The target was nucleoid-associated protein CME22_00830 from a Gemmatimonadota bacterium.

Target sequence: MVGFGKIMEMGQKLQERIKALQDELEKMEISASSKGGMVTATVNGQGSIRSVEIEKHLTEKGDQDLLENLVLEAISKAQDKANKISKKKMKKITGRLPIPLPGLGL

Starting minibinder sequence: SERLAREAARKFRELQEYPQEFADIEREIAVLVAQVDTAGREGRRALLSAYQRRFESQRSEGDLLLEFGQVLVELGAALAAAAS

Here is the predicted structure of the unmutated complex.
């Protein structure tokens, strides 16, 4: 049976795990590049864009649509990569959630 | 107490509904990706906005889990007090 101390412990552990995950995600650096490597975007695990690096000769071509497309590609790849990582880590926590407690009024 | 138990159940139900909210955003992203080559800058802006909203949804799930955990802590304390 789940006692009162067990319910409290479940809540405390859940909070600890979520806070630790959020701190981990904030500090992550996740990079991806456009095809050809001409643009590289770096985001953290929460999807915040930290940097975009563009090779000089790409900007010298004068093809604004190509540049914008490659920047979008790099950012999209980096954000998708970060989303997959964060979703997987969150699922490990939520897949182990305490069973709801209907027998204790839940 | 009864109020805290109902709050915990409510938070848990909200957590069970989160996968649909996230899936809705992912469907929006898929539509935007399919159109991005023809939508120009407005389509690229919309796609980046949708990506940001996807991450905000994940952060909201985390916040809801923190709230659920807090309600469980309070419920345990209240039940212990009532048993004494």
């Amino acid at each position: 049976m789940v006692g009162f101390g067990k319910i409290m412990e479940m809540g405390q552990k859940l909070q600890e795990r979520i806070k630790a995950l959020q701190d981990e995600l904030e500090k992550m650096e996740i990079s991806a590049s456009s095809k050809g490597g001409m643009v590289t975007a770096t985001v953290n695990g929460q999807g915040s864009i930290r940097s975009v690096e563009i090779e000089k000769h790409l900007t010298e071509k004068g093809d604004q649509d190509l540049l914008e497309n490659l920047v979008l590609e790099a950012i999209s790849k980096a954000q998708d990569k970060a989303n997959k990582i964060s979703k997987k880590k969150m699922k490990k926590i939520t897949g182990r959630l305490p069973i709801p407690l209907p027998g204790l009024g839940l | 107490s009864e109020r805290l138990a109902r709050e915990a159940a409510r938070k848990f139900r909200e957590l069970q509904e989160y996968p649909q909210e996230f899936a809705d955003i992912e469907r929006e992203i898929a539509v935007l990706v399919a159109q991005v080559d023809t939508a120009g800058r407005e389509g690229r802006r919309a796609l980046l906005s949708a990506y940001q909203r996807r991450f905000e949804s994940q952060r909201s799930e985390g916040d809801l889990l923190l709230e659920f955990g807090q309600v469980l802590v309070e419920l345990g304390a209240a039940l212990a007090a009532a048993a004494s």

All structures and effects on binding were computed, not measured.

## Mutant 1: F55->S and L72->A

In the binder's second helix, F55 lay against target Q46, G47, Q79, A82 and N83, and L72 against target I7 and G11. Shortening both was predicted to be tolerated, leaving the starting design in place. Both new residues only grazed the target. New packing by binder Q58 and F68 may have compensated.

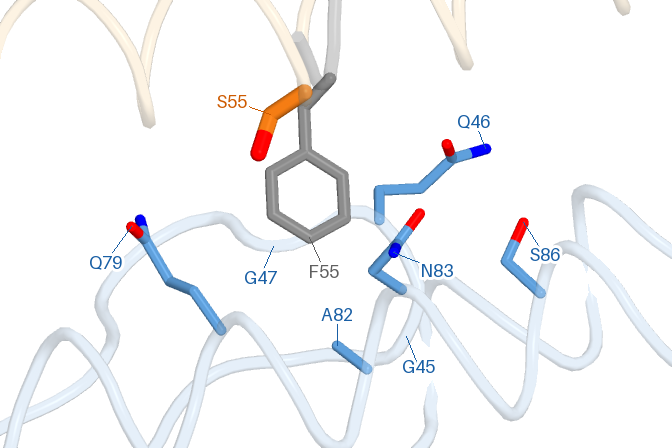
F55->S near target Q46, G47 and N83, with the old side chain gray, the new one orange and target residues blue. Here and below, any dashes link polar atoms that lie close in one sampled model; the text goes by what most predictions agree on, which may be fewer bonds.

## Mutant 2: L72->A and G76->A

Binder L72->A was paired with a mutation at G76, which skimmed target F4, I7 and M8. The predicted effect was negative. A76 packed against I7 and M8, but A72 made little contact, and the binder's L66 backbone lost its hydrogen bond to target Q15. Neither mutation could be blamed individually.

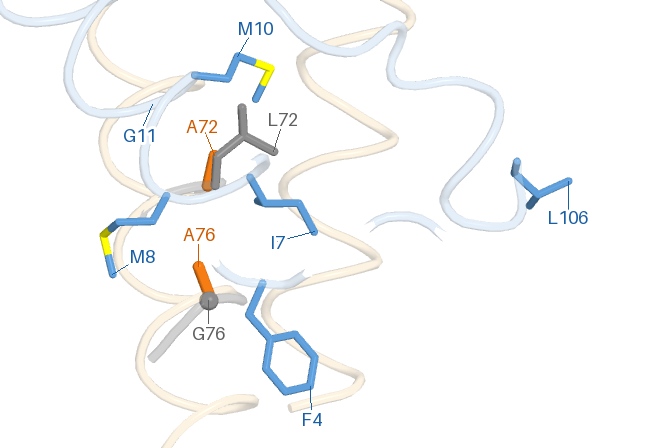
L72->A and G76->A beside target F4, I7, M8 and G11.

## Mutant 3: G69->T

Binder G69, in the second helix, lightly contacted target G11, L14 and Q15. Threonine gave a large predicted loss. It packed against all of these, but binder L65 lost its packing with target L14 and M90. A branched side chain probably wedged the closely spaced helices apart.

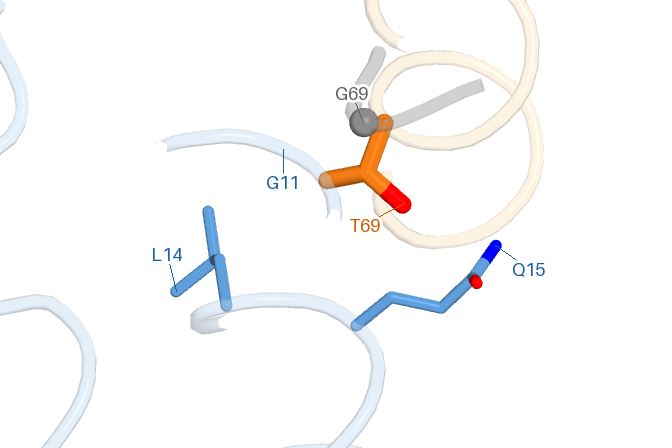
G69->T facing target G11, L14 and Q15.

## Mutant 4: Q52->L

Binder Q52, also in the second helix, had no persistent target contact. Leucine was predicted to be severely damaging, and the mutant could not be placed reliably on the target. The contacts did not explain this.

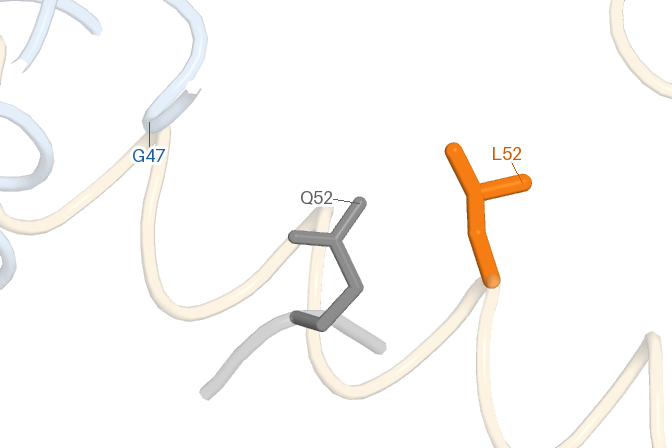
Q52->L near target G47, with the mutant overlaid on the earlier design's pose.

## Mutant 5: Q58->W

Binder Q58 hydrogen-bonded to target N83 and S86. Tryptophan produced a predicted gain, and this mutant became the best design so far. W58 packed against target L25, Q46, S86 and M90, although binder F55 lost its packing with target A82 and N83. Covering partly nonpolar surface with a broad ring probably outweighed the lost hydrogen bonds.

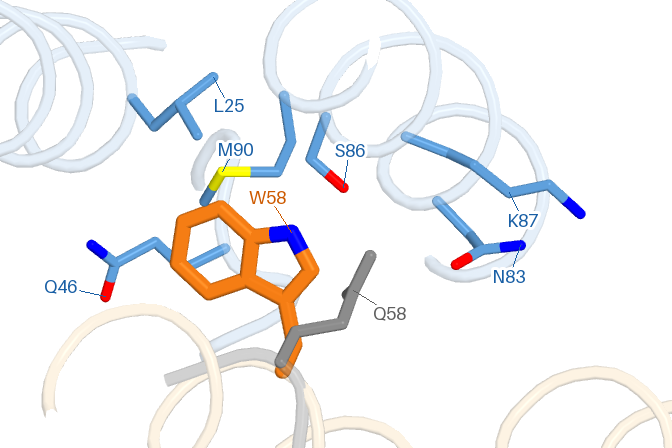
Q58->W among target L25, Q46, S86 and M90.

## Mutant 6: A9->F and V36->L

In the binder's first helix, A9 brushed target L106 and V36 brushed target L72. With both enlarged, the design was expected to be a much weaker binder than the best so far. No reliable binding mode emerged. Either side chain might have crowded the interface or the binder's own fold.

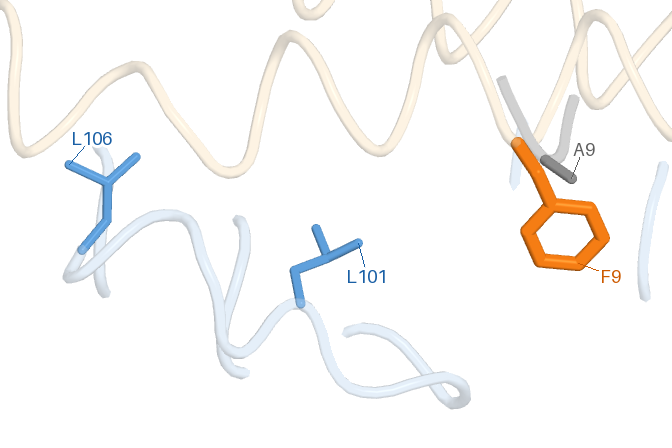
A9->F near target L101 and L106.

## Mutant 7: F55->P

In the W58 design, binder F55 rested against the target's loop residue Q46. The predicted effect of proline was strongly negative, and the complex could not be modelled with confidence. Since serine had been tolerated in mutant 1, the likely cause was helix distortion: proline lacks the backbone NH needed for helical hydrogen bonding.

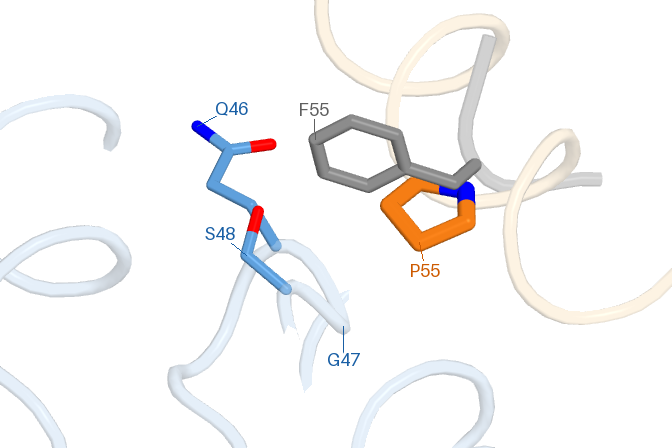
F55->P beside target Q46, G47 and S48.

## Mutant 8: Q16->E

Binder Q16, in the first helix, made glancing contact with target L97. Adding a negative charge was predicted to be neutral, and the mutation was not retained. E16 had no lasting target contact, suggesting that this peripheral position contributed little.

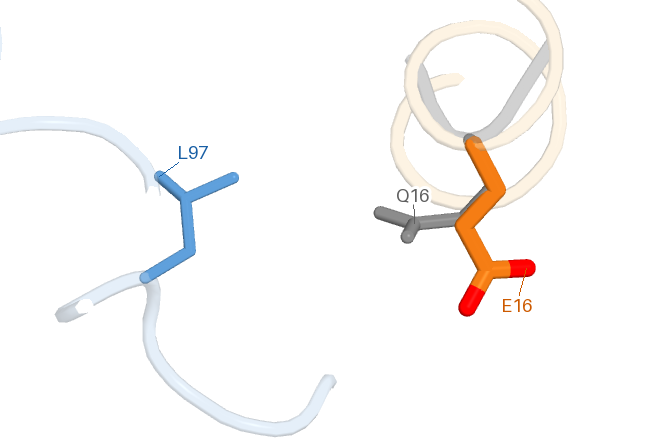
Q16->E near target L97.

## Mutant 9: R59->Q

Binder R59 had initially hydrogen-bonded to target Q46 but made no consistent contact in the best design so far. Glutamine brought no appreciable predicted change and was not adopted. It also stayed clear of the target, so the positive charge appeared dispensable.

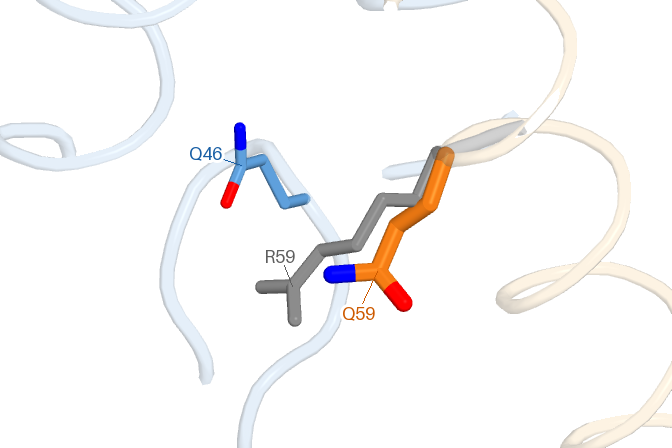
R59->Q near target Q46.

## Mutant 10: L72->A

Binder L72, which packed against target I7, G11 and P98 in the W58 design, was now shortened on its own. The result was a large predicted loss. A72 merely skimmed target I7, M8, M10 and G11, and binder F68 lost its packing with target L14. Leucine probably filled space beside the target's glycine that alanine left empty. The tolerance seen in mutant 1 suggested that this cost depended on the rest of the binder.

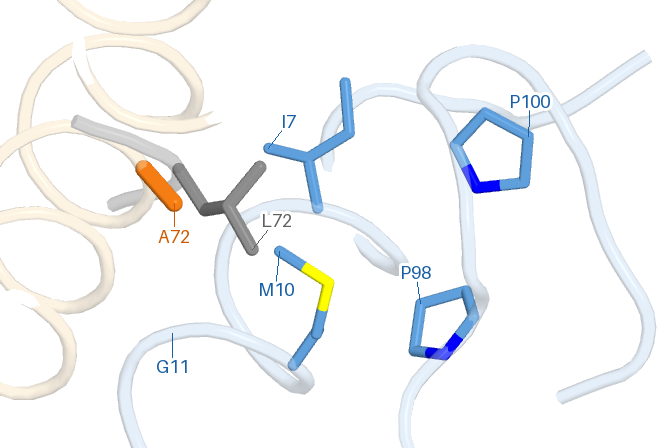
L72->A beside target I7, M10, G11 and P98.

## Mutant 11: E61->N and L66->I

In the second helix, binder E61 grazed target M90 and T94. Binder L66 packed against target Q15, I18 and K19, and its backbone hydrogen-bonded to Q15. The double mutation was predicted to be damaging. N61 made no sustained contact, while I66 kept I18 and K19 but lost Q15 entirely. Isoleucine's branching near the backbone may have fitted poorly, although the mutations were not tested separately.

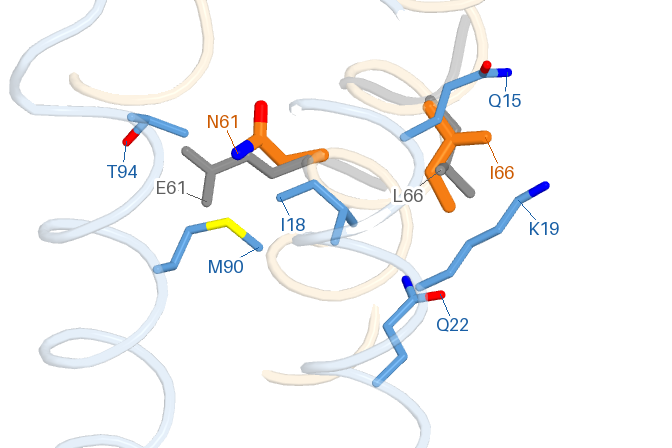
E61->N and L66->I with target Q15, I18, K19, M90 and T94.

## Mutant 12: F12->W

Binder F12, in the first helix, lay against L97 and P100 near the target's C-terminus. Tryptophan was predicted to be tolerated, and the best design so far was unchanged. W12 kept L97 and exchanged P100 for L101, apparently trading one hydrophobic contact for a comparable one.

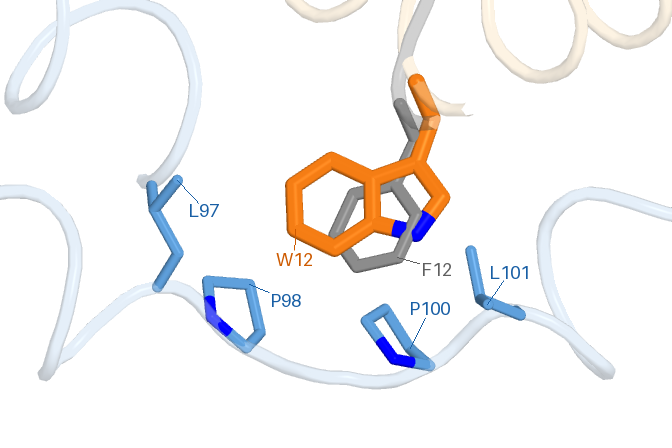
F12->W beside target L97, P100 and L101.

## Mutant 13: L47->M and L66->K

Binder L47 packed against target L72, and binder L66 against target Q15, I18 and K19. This mutant was expected to be a far weaker binder and had no dependable pose. Lysine would put a charge beside nonpolar I18 and positively charged K19, a plausible penalty, but methionine may also have contributed.

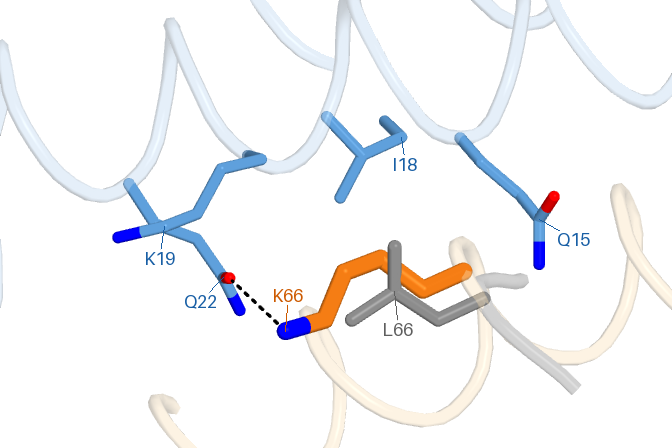
L66->K near target Q15, I18, K19 and Q22.

## Mutant 14: G76->W

Binder G76 lay just within reach of target F4, I7 and M8. Tryptophan was predicted to be highly damaging. It packed against target F4, G5 and M8 and hydrogen-bonded to the F4 backbone, but binder F12 and L65 both lost their packing with target L97, and F12 with P100. The bulky ring probably gained local contacts by disturbing the wider fit.

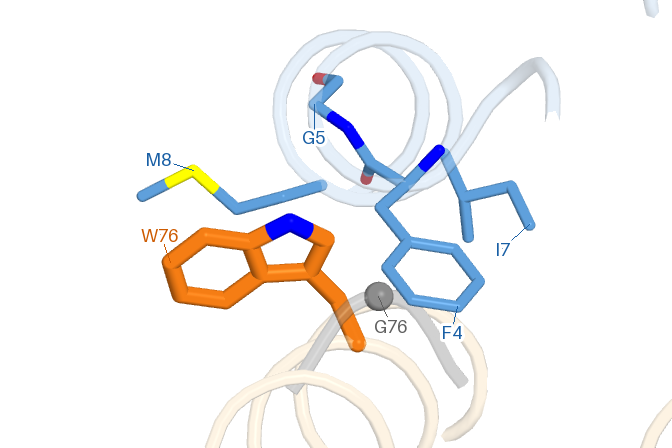
G76->W beside target F4, G5, I7 and M8.

## Mutant 15: L72->A and V73->R

Binder L72 covered target I7, G11 and P98, and its neighbor V73 covered target G11 and Q12. Replacing both gave a large predicted loss, with no convincing model of the complex. A long, charged arginine may have suited this tight site poorly, but L72->A alone had already caused a large predicted loss.

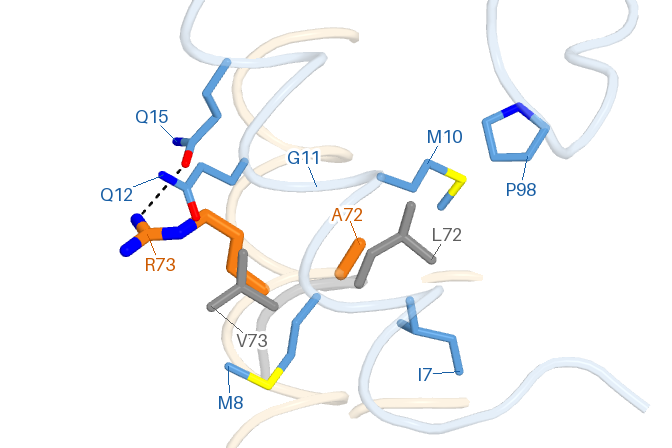
L72->A and V73->R near target I7, G11, Q12 and P98.

## Mutant 16: G69->S

Binder G69, in light contact with target G11, L14 and Q15, was changed to serine. The predicted effect was negative. S69 packed against the same residues, while the hydrogen bond from the binder's L66 backbone to target Q15 disappeared. Together with mutant 3, this suggested too little room for even a small side chain.

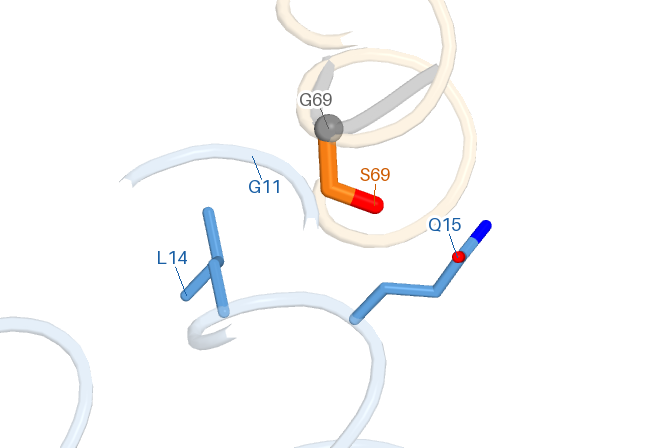
G69->S facing target G11, L14 and Q15.

## Mutant 17: F55->Q and G62->Q

Binder F55 packed against target Q46, while G62, further along the helix, only brushed target I18, Q22 and M90. The pair of glutamines was predicted to be advantageous, and both were carried forward. Q55 hydrogen-bonded to the Q46 backbone and packed against target G47, and Q62 hydrogen-bonded to Q22 and Q46. Binder Y51 also gained a hydrogen bond to target D80. Amides can both donate and accept hydrogen bonds, which probably suited this polar patch, though neither mutation was tested alone.

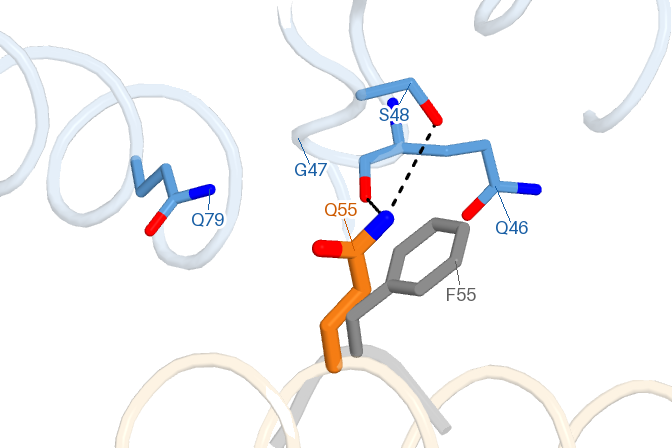
F55->Q beside target Q46, G47, S48 and Q79.

## Final design and target preferences

The best design overall was mutant 17, which carried F55->Q, Q58->W and G62->Q. It was expected to be a stronger binder than the starting design, and its interface was modelled with confidence.

Final sequence: SERLAREAARKFRELQEYPQEFADIEREIAVLVAQVDTAGREGRRALLSAYQRRQESWRSEQDLLLEFGQVLVELGAALAAAAS

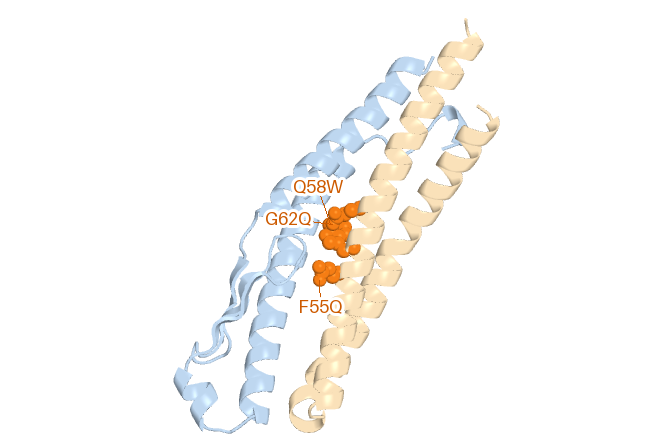
The final complex, with the target pale blue, the binder pale orange and side chains differing from the start as orange spheres.

The binder's second helix carried most of the interface. Along the target's N-terminal helix, the predictions favored a close, nonpolar fit: binder L65 and L66 at target I18, and L72 and V73 around target G11, with glycines at binder positions 69 and 76. Binder L79, A80 and A83 covered target F4. In the middle, the predictions favored a large aromatic at binder position 58, against target S86, K87 and M90, flanked by glutamines at 55 and 62 that bonded to target Q46 and Q22.

Other contacts persisted but were not tested individually. Binder R41, R44 and R54 formed salt bridges with the target's acidic D65, E68 and D80, binder L47 and L48 packed against target L72, and binder Y51 engaged target S76, Q79 and D80.

The predictions disfavored side chains at binder position 69, bulk at 76, proline at 55, leucine at 52 and, in most contexts, shortening L72. Combinations that replaced L66 or V73, or enlarged A9 and V36, also fared poorly. Added contacts were not enough when they came at the expense of the surrounding fit.